An arginine juts from a helix of the target, with a second arginine beside it and a leucine and an isoleucine one turn away. It offers a binder both a charged tip to pair with and a long stem to lean against. The target is an OmpA-like domain-containing protein from Pseudomonadota.

Target sequence: MLPQKINFSADALFDFDKAALKPAGKAMLDELTRLLQGANYEVILAIGHTDRIGSAAYNQRLSVRRAEAVKKYLTEKGIPPNRVYADGKGKTQPLTKPSDCKSRQSRRLLIACLQPDRRVDIEVTGTK

The starting design is a 63-residue minibinder that meets it with two helices and the loop between them.

Starting sequence: MIDYKDYTKEELIEKAYKYFDVLLKYFEVFNESDLSDDEKKEDEEATIQFRVAKKYEDELDKQ

This is the structural model for those sequences.
């Protein structure tokens, strides 16, 4: 069964501040492509997201580059290019709330707390 | 670009904290139109510098 929305951790897909897929990230996307072969779908939307650390402009550019890397890999693995779309939302759509992590005293703890925001969301439409 | 190869771990942490404090100032700013030109420059410069320092710190932690 293929869910309509899948959150992939950016930490699993990429090294810090990078948009090149790690081997473990490629393995995760390989499994996704295998599941898609067994499903009727219309469109796949890859949406990059970051945490709140850094400027909005920087994070927007990073999120777009990451989503484009995911799209590129999926199309290399056989997903039709006209059925995959990539976008980035930077830090504008956090899953964490300001109160969840704002009061942390350690830089490392704050970065770890914000991890859920660092993601690429895959939306698969038209599944049955 | 600063060459971080000769920095001690403590120096890298101190440098990252300096830029991280600036990033916290703009933590909840999602729309750059809410910032002045000077604030945008400060935020962007701190973002770049922190990310460089963090990358180097992470590489040292792997060793």
């Amino acid at each position: 069964m293929l869910p309509q929305k899948i959150n992939f951790s950016a930490d699993a897909l990429f090294d810090f501040d990078k948009a090149a897929l790690k081997p473990a990230g490629k393995a995760m996307l390989d499994e996704l492509t295998r599941l898609l072969q067994g499903a009727n779908y219309e469109v796949i939307l890859a949406i990059g997201h970051t945490d709140r650390i850094g400027s909005a402009a920087y994070n927007q550019r990073l999120s777009v580059r990451r989503a484009e890397a995911v799209k590129k890999y999926l199309t290399e693995k056989g997903i039709p290019p006209n059925r995959v779309y990539a976008d980035g939302k930077g830090k504008t759509q956090p899953l964490t709330k300001p109160s969840d992590c704002k009061s942390r005293q350690s830089r490392r703890l704050l970065i770890a707390c914000l991890q859920p925001d660092r993601r690429v969301d895959i939306e698969v439409t038209g599944t049955k | 670009m600063i060459d971080y190869k000769d920095y001690t771990k403590e120096e890298l942490i101190e440098k990252a904290y300096k830029y991280f404090d600036v990033l916290l100032k703009y933590f909840e700013v999602f729309n750059e139109s809410d910032l002045s030109d000077d604030e945008k420059k400060e935020d962007e410069e701190a973002t770049i510098q922190f990310r460089v320092a963090k990358k180097y710190e992470d590489e040292l932690d792997k060793q």

Every structure here is a model, and every effect on binding comes from a calculation rather than an experiment. Each mutant is built on the current lead, the best design so far, and compared with it.

## Mutant 1: Y17E, T47E

What happens when each binder helix gains a glutamate?

Result: Predicted binding is far weaker, and no reliable pose emerges. In the starting design, Tyr17 leans on the target's Arg107, while Thr47 fits against target Gly54 and Tyr58 and hydrogen-bonds to the Ser55 backbone. That snug spot may not accept a longer, charged side chain, though either mutation could be responsible.

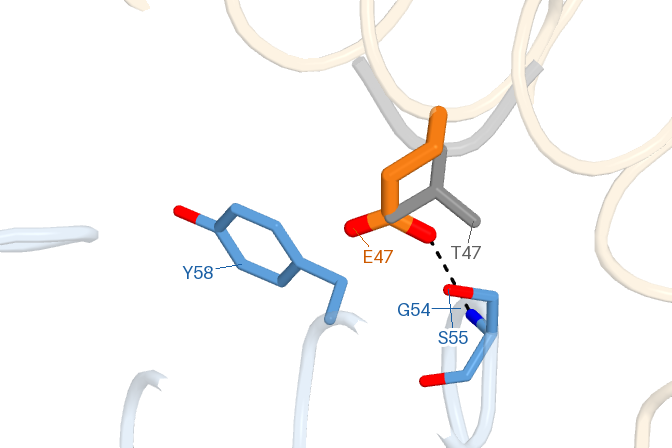
T47E beside target Gly54, Ser55 and Tyr58, with the old side chain gray, the new one orange and target residues blue. Here and below, any dashes link polar atoms that lie close in one sampled model; the discussion ignores those that don't recur across predictions.

## Mutant 2: Y17N, F27Y, D61E

How does the binder fare with one mutation in each helix and another in the loop?

Result: It outperforms the starting design in silico and becomes the current lead. Binder Asn17 hydrogen-bonds to target Arg107. Binder Tyr27 keeps the old ring's contacts with target Arg52, Leu110 and Leu114, adding Ser103 and a hydrogen bond to the Cys101 backbone. Binder Glu61 finds no steady partner. The new bonds may outweigh the loss of a salt bridge to target Arg52 and backbone hydrogen bonds to Lys91.

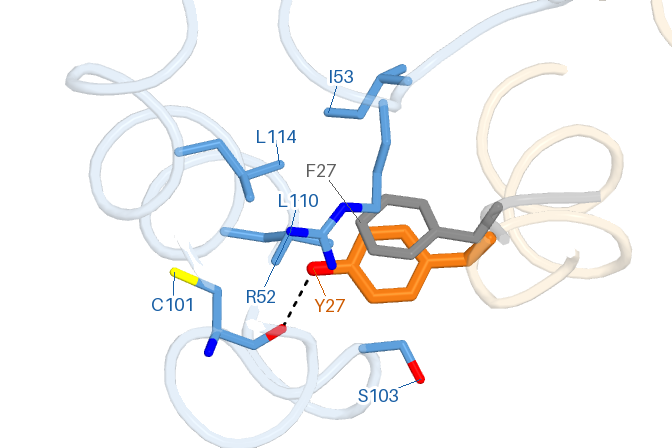
F27Y among target Arg52, Cys101, Ser103, Leu110 and Leu114.

## Mutant 3: E32L, E44H, R51H

What if a loop leucine and two second-helix histidines replace charged residues?

Result: The modelled interface deteriorates sharply. Binder Leu32 still touches target Ala56, but His44 loses the salt bridge to target Arg61 and the hydrogen bond to Ser55. Binder His51 keeps arginine's packing while giving up its bonds to target Asp17, Asn59 and the Ile53 backbone. Histidine probably lacks the reach and charge for these jobs.

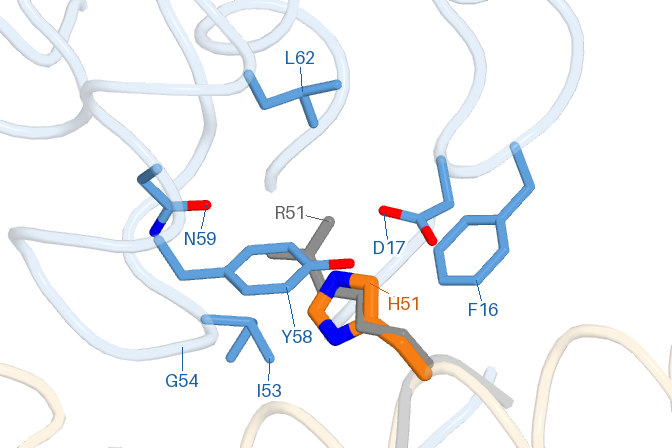
R51H near target Phe16, Asp17, Ile53, Tyr58 and Asn59.

## Mutant 4: F20Y, D43Y

What does a new tyrosine on each helix do?

Result: The pair is predicted to be harmless but no real help, so the current lead stays. Binder Tyr43 adds hydrogen bonds to target Lys91 and the Gly54 backbone, whereas binder Tyr20 loses phenylalanine's contacts with target Ile53 and Ile111. Gains and losses may cancel.

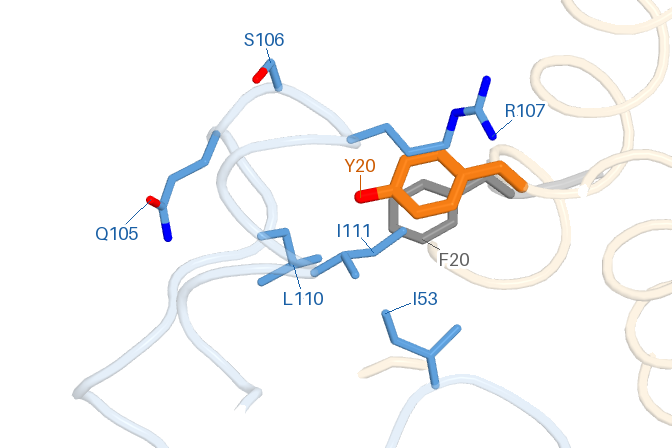
F20Y beside target Ile53, Arg107, Leu110 and Ile111.

## Mutant 5: N17L, F50I, E57A

How do aliphatic side chains suit these three helical positions?

Result: This mutant is predicted to bind much worse and cannot be placed with confidence. All three original residues meet the target's Arg107: Asn17 by hydrogen bond, Phe50 by packing and Glu57 by salt bridge. Dismantling that cradle is a plausible cause.

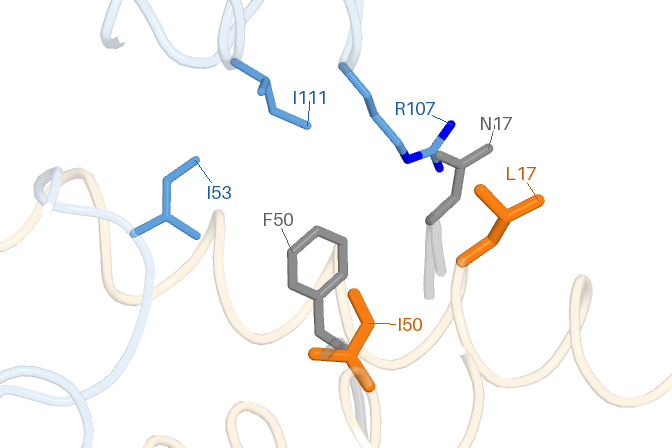
F50I and N17L near target Ile53, Arg107 and Ile111.

## Mutant 6: Y27P, E32D

What follows when the loop takes a proline and a shorter acid?

Result: It underperforms badly in silico, with no dependable pose. Proline removes the ring that lies against target Arg52, Leu110 and Leu114, and it restricts the backbone, which may reshape the binder's loop. The share due to E32D is unknown.

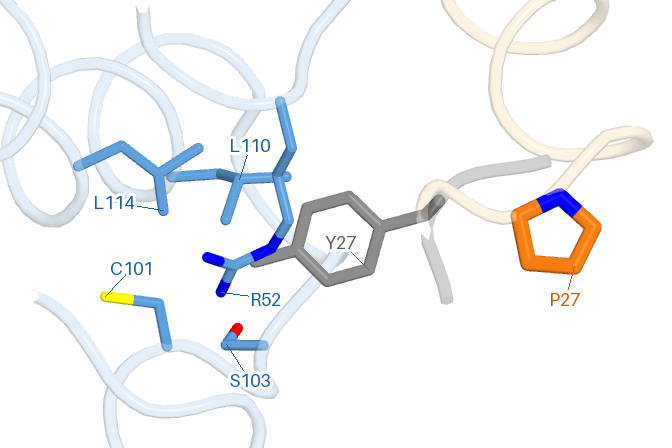
Y27P with target Arg52, Cys101, Ser103, Leu110 and Leu114.

## Mutant 7: E32K, I48V

What comes of reversing a loop charge and trimming a side chain on the second helix?

Result: Predicted binding is about the same, and neither mutation is kept. Binder Val48 rests on target Tyr58 as isoleucine does. Binder Lys32 sits near the like charge of target Lys91, a cost perhaps offset by new contacts elsewhere with target Ser103 and the Tyr58 backbone.

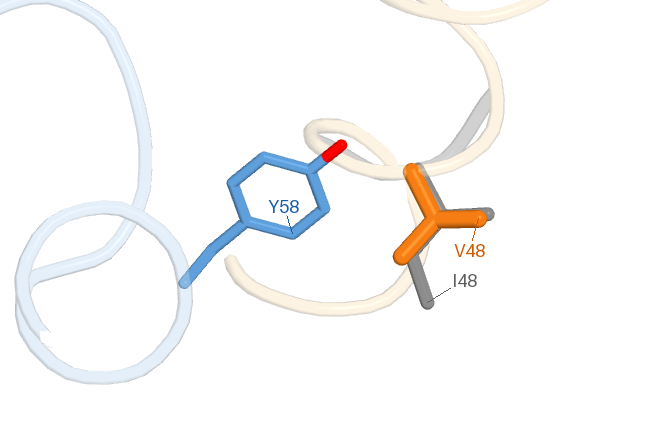
I48V next to target Tyr58.

## Mutant 8: L23F, Y27R

How about a phenylalanine in the first helix and an arginine in the loop?

Result: Together they are predicted to be very harmful, leaving the binder's placement uncertain. In the current lead, Leu23 lies against target Gly54, where a ring may not fit. Arginine at binder position 27 could also repel the target's Arg52.

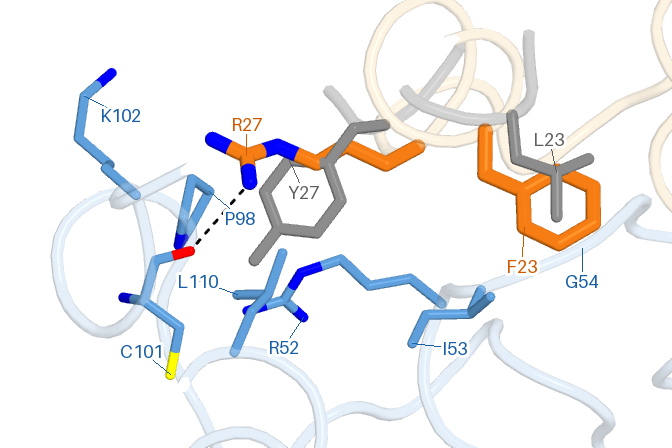
Y27R and L23F near target Arg52, Ile53, Gly54 and Leu110.

## Mutant 9: E32T, E57D

What if two glutamates, in the loop and second helix, give way to shorter residues?

Result: Predicted binding is much weaker, and the contacts do not readily explain why. Binder Thr32 still touches target Ala56, and Asp57 pairs with target Arg108 as well as Arg107. Elsewhere, binder Lys55 loses its salt bridge to target Asp17, which may signal a shifted fit.

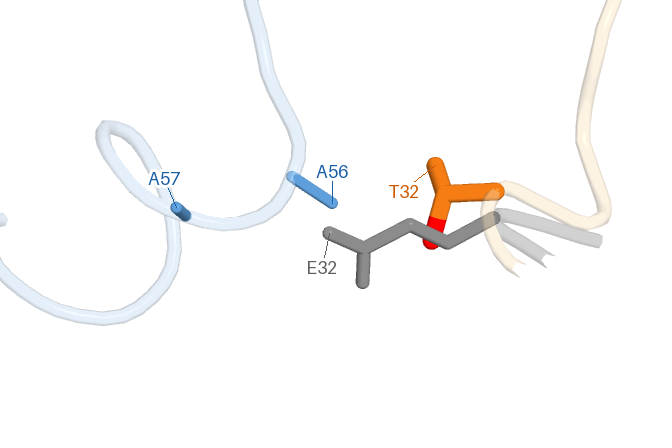
E32T beside target Ala56 and Ala57.

## Mutant 10: E28Y, K54M

What is the effect of trading two charges for a loop tyrosine and a second-helix methionine?

Result: The modelled interface improves, making this the current lead. Binder Glu28 only grazes target Pro98, whereas Tyr28 hydrogen-bonds to the target's Ser103 backbone. Binder Met54 keeps lysine's contacts with target Phe16 and Ile111, greasy neighbours that probably suit an uncharged chain. The binder's Glu57 and Asp58 also gain salt bridges to target Arg108.

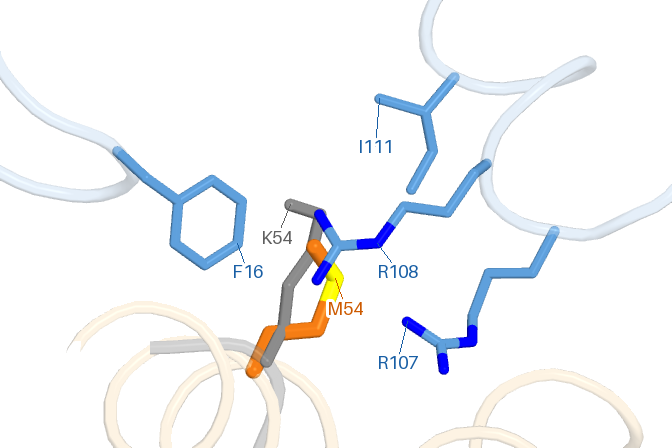
K54M among target Phe16, Arg107, Arg108 and Ile111.

## Mutant 11: A16S, E57P

How do a serine in the first helix and a proline in the second play out?

Result: The mutant underperforms by a wide margin in silico. Binder Ser16 gains hydrogen bonds to target Arg107, but positions 57 and 58 lose their salt bridges to the target's arginine pair. Proline, lacking a backbone amide hydrogen, may also distort the helix.

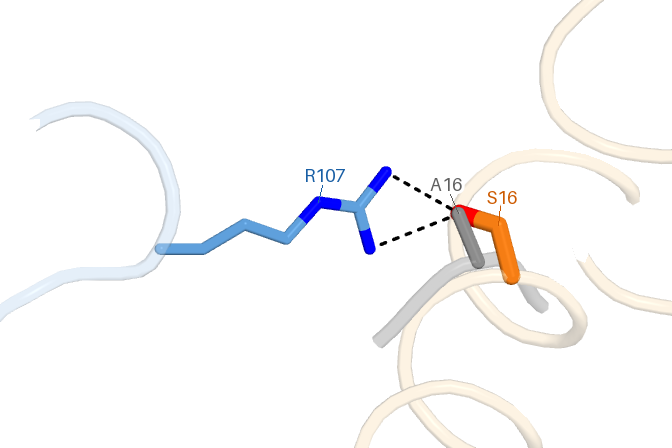
A16S next to target Arg107.

## Mutant 12: F20Y, E44F

What happens when F20Y returns alongside a phenylalanine on the second helix?

Result: The design is predicted to bind far worse, and no trustworthy pose is found. Since mutant 4 tolerates F20Y, suspicion falls on E44F, which removes the carboxylate that bonds to target Ser55 and Arg61.

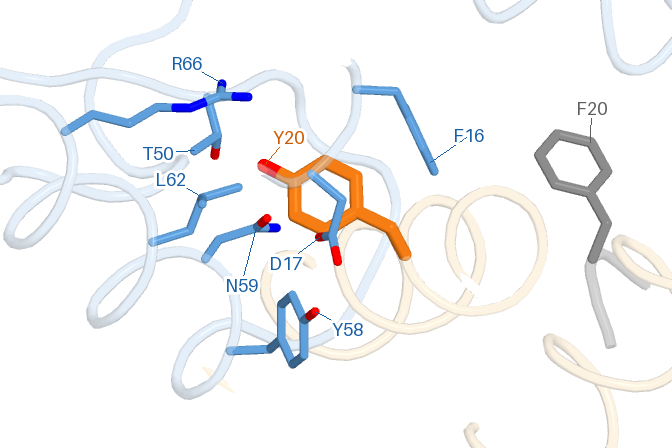
F20Y, with the mutant laid onto the earlier design's pose and target Phe16, Asp17, Tyr58 and Asn59 drawn.

## Mutant 13: E44M, T47G

What do methionine and glycine do one turn apart on the second helix?

Result: The modelled interface deteriorates severely. Binder Met44 merely brushes target Ser55 and loses the Arg61 salt bridge. Binder Gly47 gives up threonine's hold on target Gly54, Ser55 and Tyr58, and binder Ile48 also leaves that tyrosine. New contacts with target Lys91 evidently do not compensate.

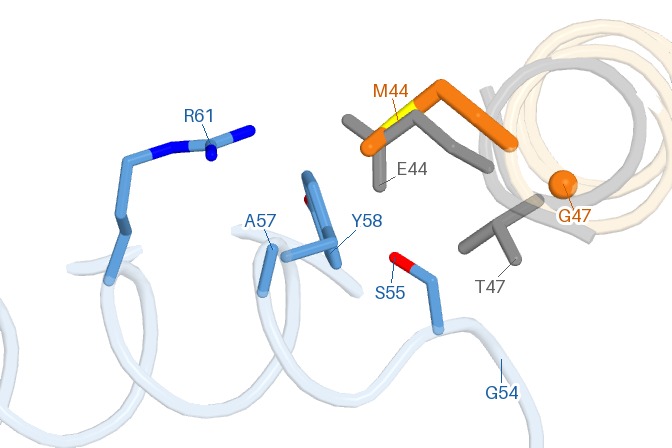
E44M and T47G opposite target Gly54, Ser55, Tyr58 and Arg61.

## Mutant 14: Y28A, E57F

What if the loop sheds a ring and the second helix gains one?

Result: The combination is predicted to be highly harmful. Neither new residue keeps a stable contact, so the hydrogen bond to target Ser103 and the salt bridges to Arg107 and Arg108 disappear. Binder Met54 also slips off target Ile111.

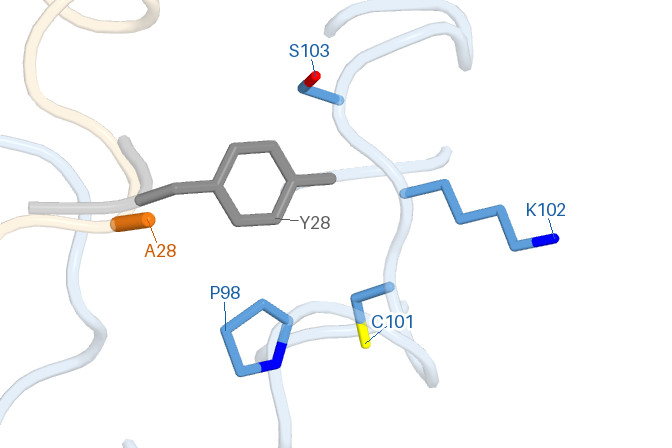
Y28A near target Pro98, Cys101, Lys102 and Ser103.

## Mutant 15: Y28F, M54R

How does the binder respond to losing a loop hydroxyl and gaining a helical arginine?

Result: Predicted binding is weaker. Binder Phe28 exchanges the hydrogen bond to target Ser103 for contact with Pro98. Binder Arg54 still touches target Phe16, but leaves Ile111 and brings positive charge near Arg107. Repulsion may explain why the salt bridges to target Arg108 also go.

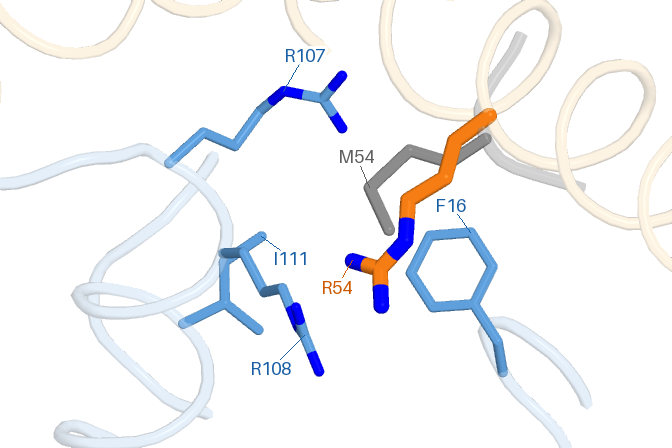
M54R among target Phe16, Arg107, Arg108 and Ile111.

## Mutant 16: Y27A, D58L

What do an alanine in the loop and a leucine on the second helix bring?

Result: Predicted binding is stronger, and this becomes the current lead. Binder Leu58 trades a salt bridge with target Arg108 for hydrophobic contact with Phe16. Binder Ala27 loses most of tyrosine's contacts but still touches target Arg52, which now hydrogen-bonds to binder Tyr28. The binder backbone at 26 and 27 bonds to target Lys91, suggesting that the smaller residue lets the loop resettle. Neither mutation can be credited alone.

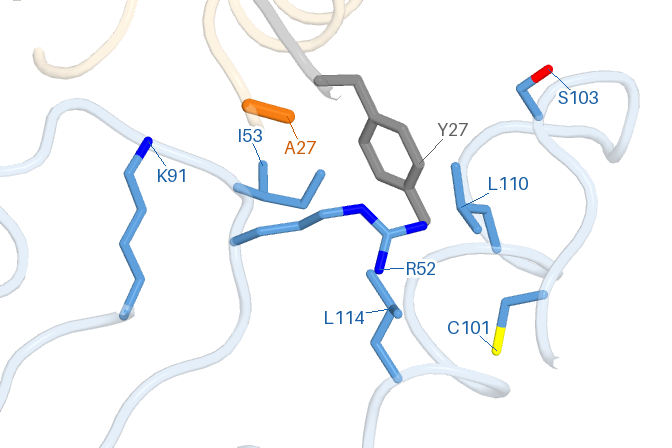
Y27A with target Arg52, Lys91, Ser103, Leu110 and Leu114.

## What the predictions favor

Mutant 16 is the best design overall. It carries Y17N, F27A, E28Y, K54M, D58L and D61E, and is predicted to bind far better than the start, with a confidently modelled interface.

Final sequence: MIDYKDYTKEELIEKANKYFDVLLKYAYVFNESDLSDDEKKEDEEATIQFRVAMKYELELEKQ

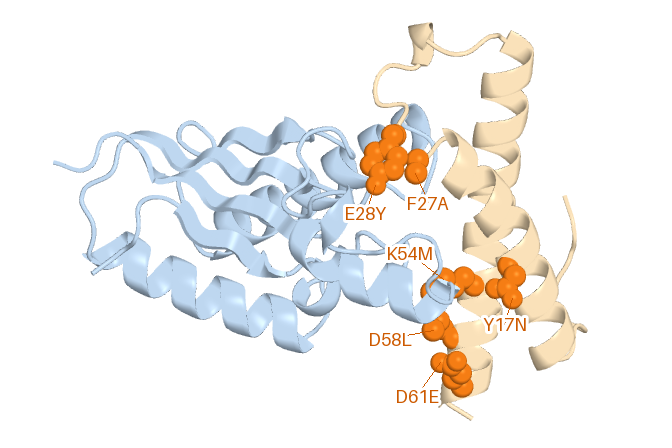
The final complex, with the target pale blue, the binder pale orange and side chains that differ from the start as orange spheres.

Because the mutations come in groups, preferences at single positions are inferences. Around the target's Arg107 and Arg108, the predictions favor a hydrogen-bonding asparagine at binder position 17, aromatic rings at 20 and 50, and glutamate at 57. Every mutant that replaces this glutamate, even with aspartate, fares far worse in silico. Against target Phe16, they favor hydrophobic side chains such as the binder's Met54 and Leu58.

Along the target stretch from Ile53 to Arg61, they favor keeping the binder's polar anchors: Glu44 and Arg51 for their salt bridges and hydrogen bonds, and compact Thr47 for its close fit. In the binder's loop, tyrosine at 28 supplies a hydrogen bond, and 27 can be as small as alanine. The choices to avoid, on these predictions, are proline at 27 or 57, arginine at 27 or 54 beside the target's own arginines, and anything that strips the anchors of their bonds.